Biochemist: The target is a methyltransferase: MIHFEHIRCPLHRYTFTVGPIRRWVEKECEGKVLNLFCGPTRLALNEIRNDLNPDMPADHHLDALEFLRTWNGERFNTILLDPPYAYRKSMTMYQGMICSPFRQLKDAIPACLYPGGLVITFGYHSVVMGRNRQFEPEKIALFSHGGAIHDTIATVERYVPTQLSLPLT

The starting design is an 80-residue minibinder: NEDDEDEDEDEEAEMVDKLMKRLKEKVSDGKGLKALKKARKKVLKLKRAMPELDEKQLRKFIKSLGKEEGFSDSQLAFLN

Folding the sequences together gives this model.
Amino acid sequence: MIHFEHIRCPLHRYTFTVGPIRRWVEKECEGKVLNLFCGPTRLALNEIRNDLNPDMPADHHLDALEFLRTWNGERFNTILLDPPYAYRKSMTMYQGMICSPFRQLKDAIPACLYPGGLVITFGYHSVVMGRNRQFEPEKIALFSHGGAIHDTIATVERYVPTQLSLPLT
Amino acid sequence: NEDDEDEDEDEEAEMVDKLMKRLKEKVSDGKGLKALKKARKKVLKLKRAMPELDEKQLRKFIKSLGKEEGFSDSQLAFLN
């Protein structure tokens, strides 16, 4: 059963600066969190923060795909995906092809996530990991900002790898 | 040019519009029609964002969004 939430809140340039969104994501996250596009707002949780913009208060300032490909630490329990619109748009416009940066980012996530871990996405359009990557949807939230402003959609998906995808123990 | 206003017929739009047609029958004025159009856009975005949403879940979304847009409980009762 996929749970639905509808929450009214103001819009802000930075997603997690918005109190209702911040409280929601802090409630939904589990364990150690990777925030790949973290922006200026620290979450009240165990968070490793990445943002390509060196002016952001982040632990790392790498391209998000490079971060995932070079990470040699412990896997995460939750990975947050809040890419800027331009990042998402350039992926669709530039290629029409399989090697878009955003698609490669999603393909790289399972290697950094514990089985049973979460991916939480934010945006105007769905950026779901999908069943083809062995993720199962658990929740969708609609944050309504009012007027002519695009709503923010957030999805919560759980990594449920099959026997074929699990490492041998 | 009308891509944003009148979306092409597709499976997601047909399912959403089937449910919205019954709500449209409860609408008698221009404010209600605006509210219906707003709710439809949001529900369609949700269904396209997560295609796994079934009709039961869509009914819940429509009920929640319809109430937000000012529809009464009696107008929404057909959604369960």
């Amino acid at each position: 059963m996929i749970h639905f939430e509808h929450i009214r809140c103001p819009l802000h340039r930075y997603t997690f600066t918005v109190g209702p969104i911040r409280r929601w994501v802090e409630k939904e996250c589990e364990g150690k969190v990777l925030n790949l596009f973290c922006g200026p707002t620290r979450l009240a949780l165990n968070e490793i923060r990445n943002d390509l913009n060196p002016d952001m208060p982040a632990d790392h300032h790498l391209d998000a795909l490079e971060f995932l490909r070079t990470w040699n630490g412990e896997r995460f329990n939750t990975i947050l995906l809040d890419p800027p619109y331009a990042y998402r748009k350039s992926m669709t416009m530039y290629q029409g092809m399989i090697c878009s940066p955003f698609r490669q980012l999603k393909d790289a996530i399972p290697a950094c996530l514990y089985p049973g871990g979460l991916v939480i996405t934010f945006g105007y359009h769905s950026v779901v990991m999908g069943r083809n990557r062995q993720f199962e949807p658990e929740k969708i939230a609609l944050f309504s900002h009012g007027g002519a402003i695009h709503d923010t959609i957030a999805t919560v998906e759980r990594y449920v790898p099959t026997q074929l995808s699990l490492p041998l123990t | 040019n009308e891509d944003d206003e009148d979306e092409d017929e597709d499976e997601e739009a047909e399912m959403v519009d089937k449910l919205m047609k019954r709500l449209k029958e409860k609408v008698s004025d221009g404010k209600g029609l605006k509210a219906l159009k707003k709710a439809r856009k949001k529900v369609l975005k949700l269904k396209r964002a997560m295609p796994e949403l079934d009709e039961k879940q869509l009914r819940k979304f429509i009920k929640s969004l319809g109430k937000e847009e000012g529809f009464s409980d009696s107008q929404l009762a057909f959604l369960n």

Where do they meet?

Structural biologist: The binder's second and third helices and their connecting loop cover a hydrophobic patch, including target strand residues F4, I140 and L142. Target R8, R131 and D151 offer charged partners. Every structure and binding effect here comes from a computer prediction rather than a measurement.

Biochemist: What happens with L to Y at position 46 and F to E at position 61?

Structural biologist: Predicted binding is far weaker than for the start. Both original helix residues rest against target F4 and I140. The mutant cannot be placed reliably, but putting a hydroxyl and a charge on that oily surface is probably costly.

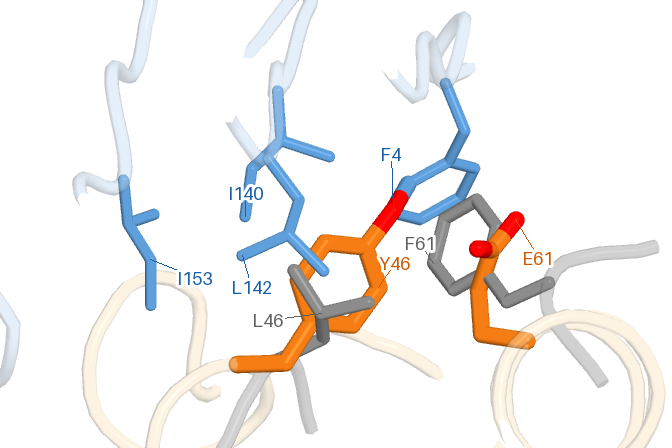
Swaps at binder positions 46 and 61 near target F4, I140 and L142, with old side chains gray, new ones orange and target residues blue. Each close-up shows one of several predicted models, with close polar atoms joined by dashes; the text follows the consensus of the predictions, so the two can differ.

Biochemist: And E to F at position 52?

Structural biologist: Predicted affinity is much lower. In the binder's loop, E52 touches target P137 and forms a salt bridge with R131. Phenylalanine's bulk may matter more than the lost charge, though there is no dependable pose to check.

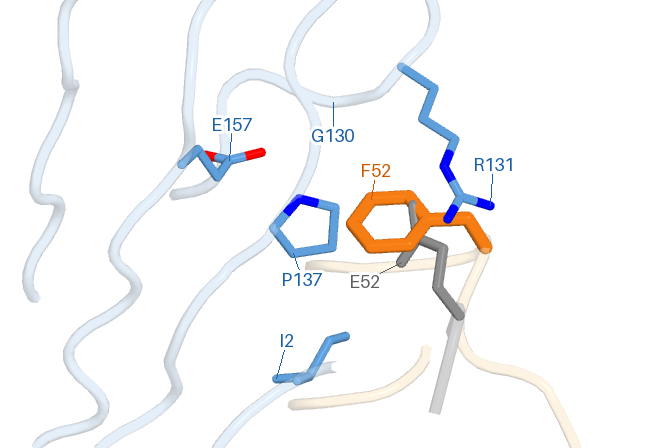
E to F at position 52, near target R131 and P137.

Biochemist: What about M to Y at position 50?

Structural biologist: It is predicted to bind more weakly. The loop's M50 nestles among target I2, P137, I140 and T155. Tyrosine's placement is uncertain, but a rigid ring may fit less well than flexible methionine.

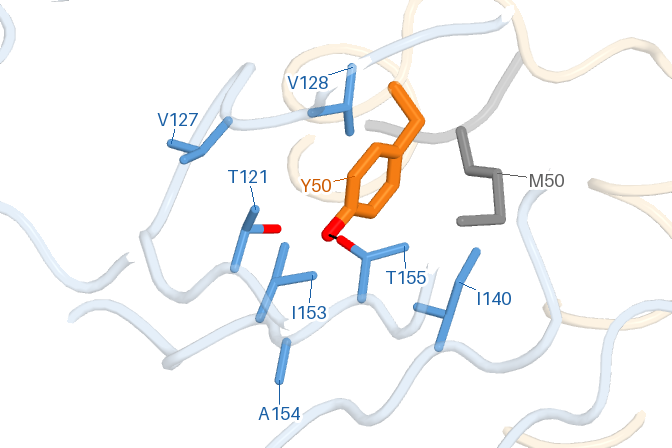
M to Y at position 50, near target V128, I140 and T155.

Biochemist: How about M to F at position 50 with L to I at position 53?

Structural biologist: The modelled interaction gets weaker. Both original loop residues contact target I2, and the mutant's arrangement is unclear. A ring at 50 is again suspect, although the swaps cannot be separated.

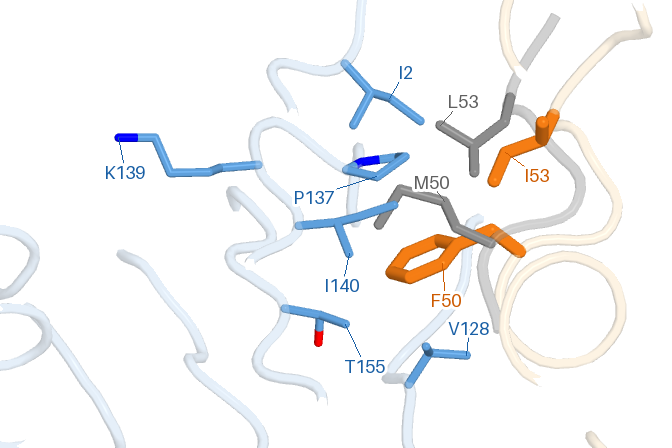
Swaps at binder positions 50 and 53, near target I2, P137 and I140.

Biochemist: Take A to V at position 49, E to Q at 52, L to W at 53 and K to L at 56.

Structural biologist: That set is predicted to be harmful. Binder A49 sits against target S126 and I153, while binder K56 only grazes target M1. Crowding at 49 or 53, or losing the salt bridge at 52, could contribute; no trustworthy pose settles it.

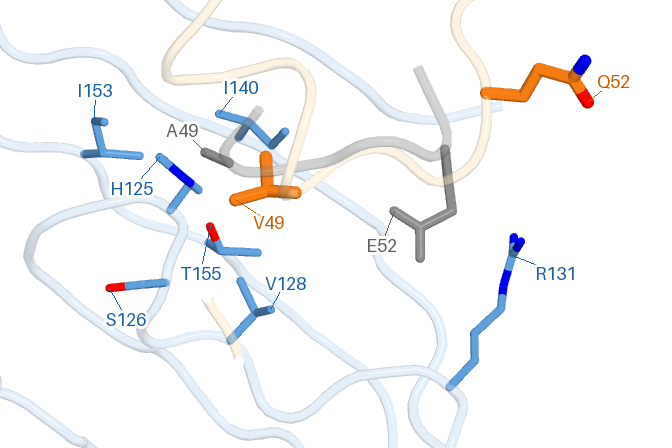
Swaps at binder positions 49 and 52, near target S126, R131 and I153.

Biochemist: And K to L at position 42, L to F at 53, S to K at 64 and E to S at 68?

Structural biologist: Predicted binding is far weaker. Binder K42 and E68 originally pair with target D151 and R8, while binder S64 brushes target F4 and H6. Removing both salt bridges is a plausible cause, but the new contacts are unresolved.

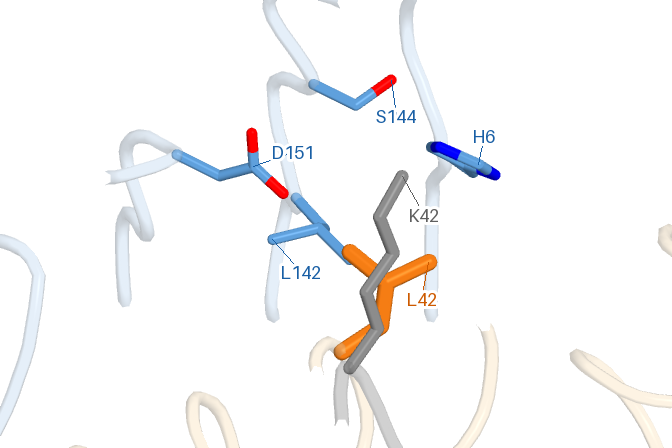
K to L at position 42, near target L142, S144 and D151.

Biochemist: What about K to S at position 45, E to D at 52, L to I at 53 and E to D at 68?

Structural biologist: Predicted affinity is about unchanged, so the start remains the running best. The shorter aspartates still reach target R131 and R8. Binder position 45 loses its hydrogen bond to target H150, and 53 barely reaches target I2. Binder D68 gains a hydrogen bond to target S144 but approaches the like-charged D151.

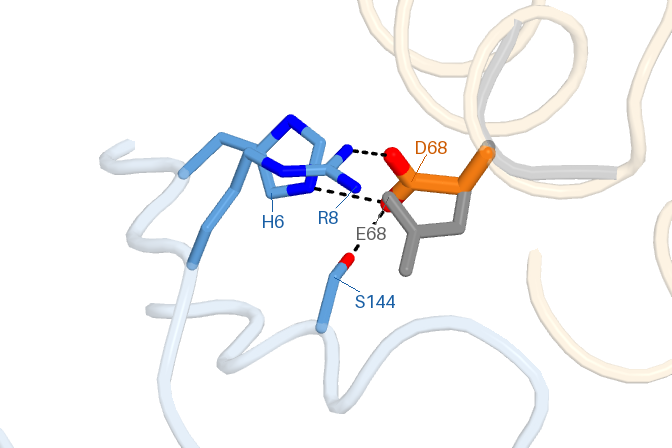
E to D at position 68, near target H6, R8 and S144, with the old binder overlaid on the new pose.

Biochemist: And M to R at position 50 with L to R at position 65?

Structural biologist: This mutant is predicted to bind far more weakly. Binder M50 occupies a largely nonpolar site, and L65 lies against target H6 and L142. No convincing complex emerges, perhaps because both sites would bury a charge.

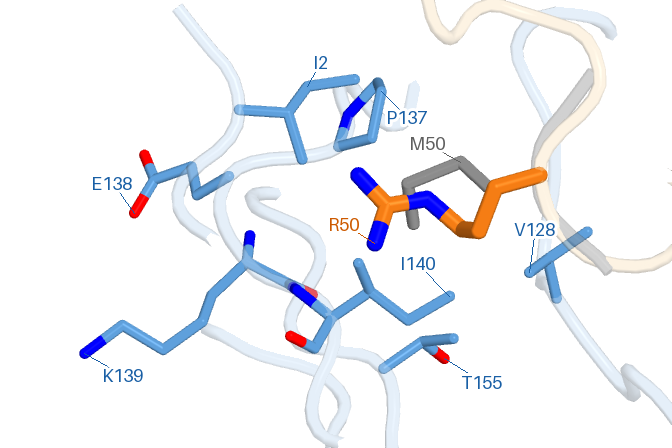
M to R at position 50, overlaid on the earlier pose near target I2, P137 and I140.

Biochemist: How about E to I at position 52 with F to L at position 61?

Structural biologist: The pair is predicted to be about neutral and is not kept. Binder I52 trades the salt bridge for packing that includes target I2, V127 and I140. Binder L61 keeps target F4 but loses I140. As the pose shifts, binder A49 gains a backbone hydrogen bond with target S126, so gains may offset losses.

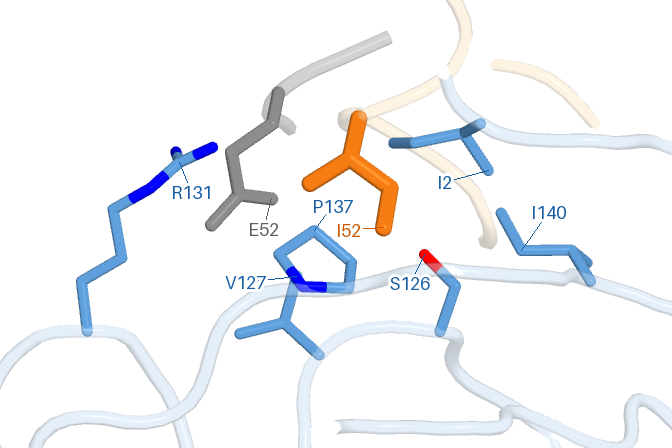
E to I at position 52, near target I2, V127, R131 and I140.

Biochemist: And K to Y at position 45 with E to D at position 52?

Structural biologist: Predicted affinity is lower. The original residues engage target H150 and R131, and their replacements cannot be located with confidence. Aspartate at 52 appears in an earlier neutral set, so suspicion falls on tyrosine, without proof.

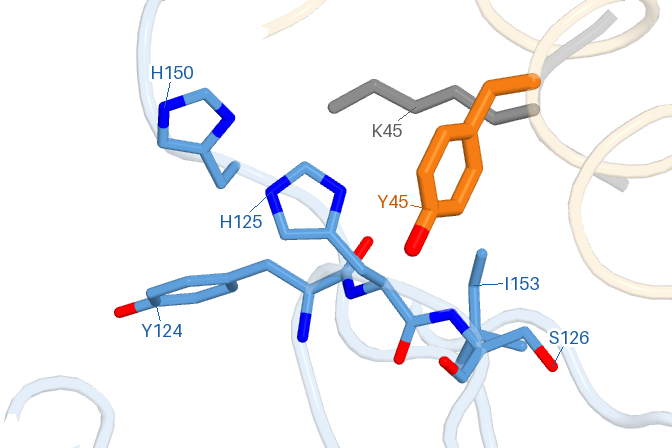
K to Y at position 45, overlaid on the earlier pose near target Y124 and H150.

Biochemist: What does Q to V at position 57 do?

Structural biologist: Predicted binding is far stronger, and this becomes the running best. In the binder's third helix, Q57 touches target M1 and I2 and hydrogen bonds to the latter's backbone. Valine only skims target I2, F4 and I140. The binder shifts, bringing its K45 against target H125 and its A49 against target V128, while losing some packing on target L142 and I2. A small nonpolar residue may let it settle better, but the contacts don't explain so large a gain.

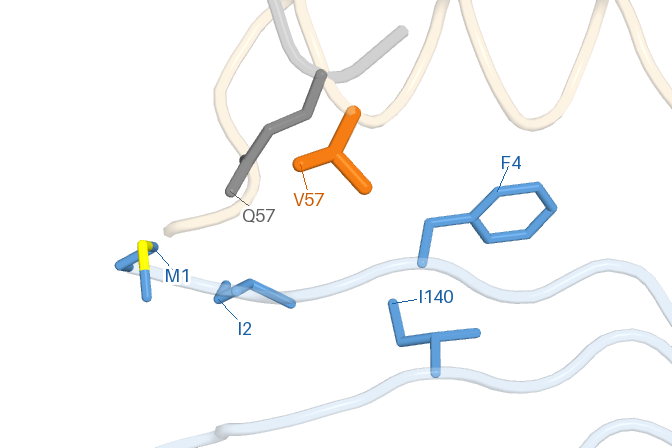
Q to V at position 57, near target M1, I2, F4 and I140.

Biochemist: On that background, what about K to R at position 42 and L to I at position 65?

Structural biologist: The modelled interaction gets stronger, and both swaps carry forward. Binder R42 keeps the salt bridge to target D151, and I65 still touches target L142. The benefit may come from another shift: binder K38 and K45 gain hydrogen bonds to the target's G147 backbone and H150, and binder L46 regains target L142. Binder E52, however, loses its salt bridge.

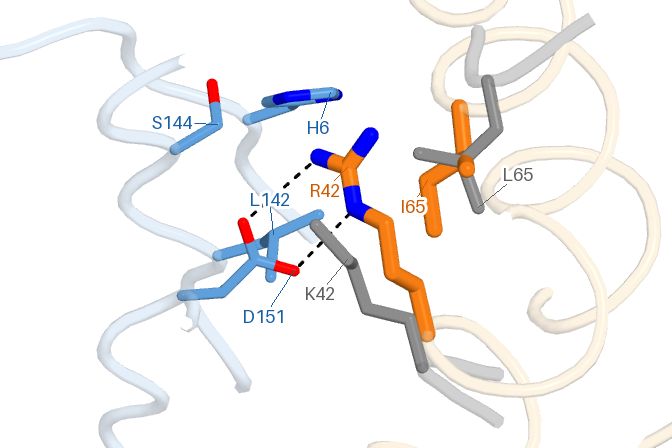
Swaps at binder positions 42 and 65, near target L142 and D151, with the old binder overlaid on the new pose.

Biochemist: And E to I at position 52 by itself?

Structural biologist: Against the running best, it is predicted to be harmful. Isoleucine keeps glutamate's packing on target R131 and P137 and adds I2, while binder A49 loses target I153. Those small changes leave the reason unclear.

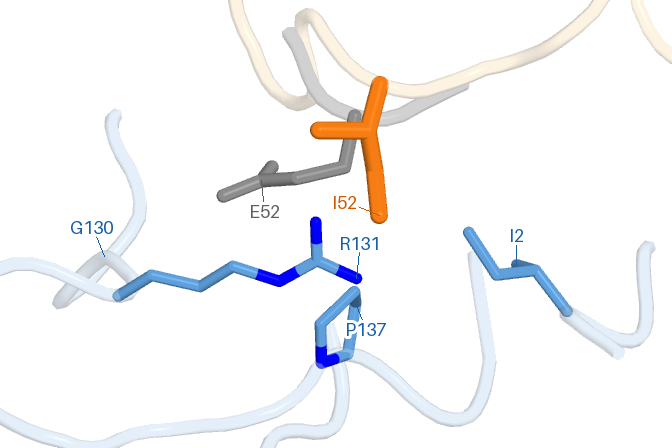
E to I at position 52, near target I2, R131 and P137.

Biochemist: What about K to R at position 38, K to E at 60, F to I at 61 and I to V at 62?

Structural biologist: The mutant is predicted to bind more tightly and becomes the running best. Binder I61 keeps target F4 but gives up I140 and L142. Binder position 60 loosens its contact with F4, 38 loses its hydrogen bond, and 62 has no consistent partner before or after. Meanwhile binder L46 and S64 close in on target F4. Repacking around that ring may help, though no single swap can take credit.

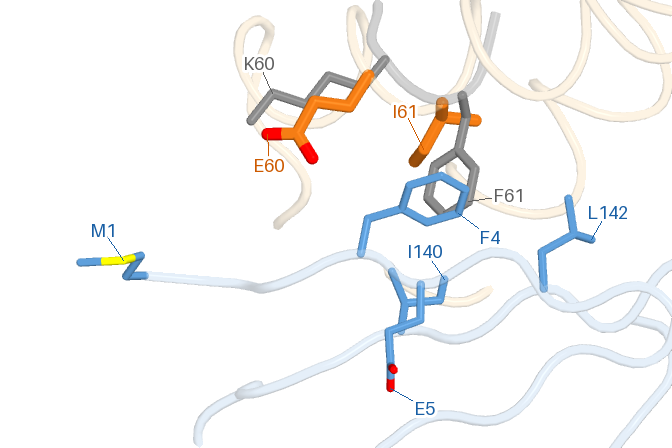
Swaps at binder positions 60 and 61, near target F4, I140 and L142.

Biochemist: And M to F at position 50 with E to I at position 60?

Structural biologist: Predicted binding is weaker, so neither stays. Binder F50 keeps methionine's partners and adds target E157, while position 60 hardly reaches target F4 either way. Binder L46 loses its contact with F4, suggesting that the ring at 50 may disturb neighboring packing.

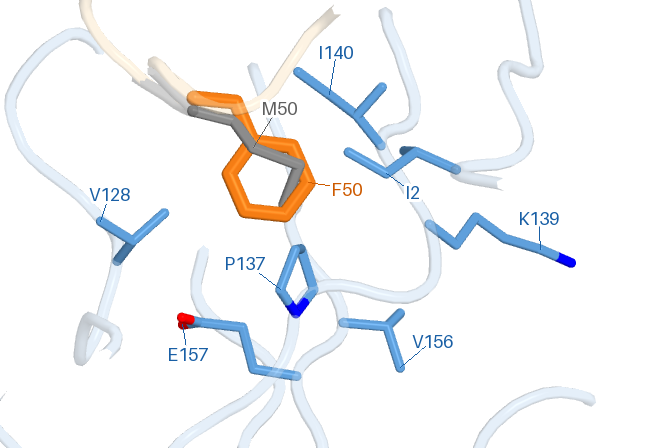
M to F at position 50, near target I2, V128, I140 and E157.

Biochemist: Which design comes out best overall?

Structural biologist: The one carrying R38, R42, V57, E60, I61, V62 and I65. Its predicted binding is far stronger than the start's, with a confidently modelled interface.

Its sequence is: NEDDEDEDEDEEAEMVDKLMKRLKEKVSDGKGLKALKRARKRVLKLKRAMPELDEKVLREIVKSIGKEEGFSDSQLAFLN

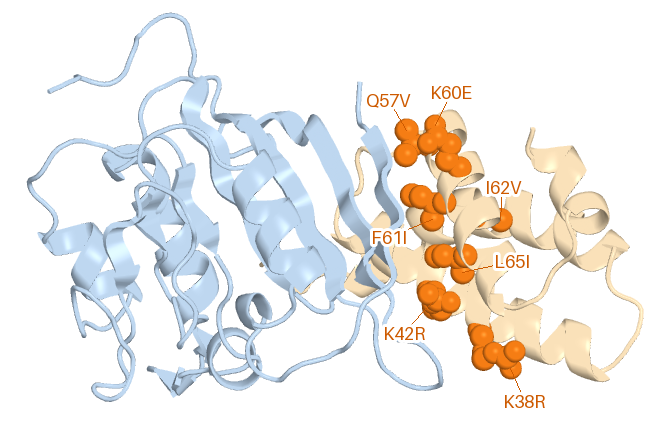
The final complex, with the target pale blue, the binder pale orange and side chains that differ from the start as orange spheres.

Biochemist: So what does this target want from a binder?

Structural biologist: The predictions favor a nonpolar center of moderately sized side chains. Binder L46 covers target F4, I140, L142 and I153, and flexible M50 fits among target I2, V128, P137, I140 and T155. Binder L53 and V57 meet target I2, while binder I61 and I65 meet target F4 and L142, respectively. Valine at 57 has the clearest individual support.

Around that center, they favor a positive residue at binder position 42 for target D151, an acid at 68 for target R8, and lysine at 45 for target H150. Glutamate at 52 beats phenylalanine or isoleucine as single swaps. They disfavor rings at 50 and, on the less certain evidence of combined swaps, charges at 50, 61 or 65.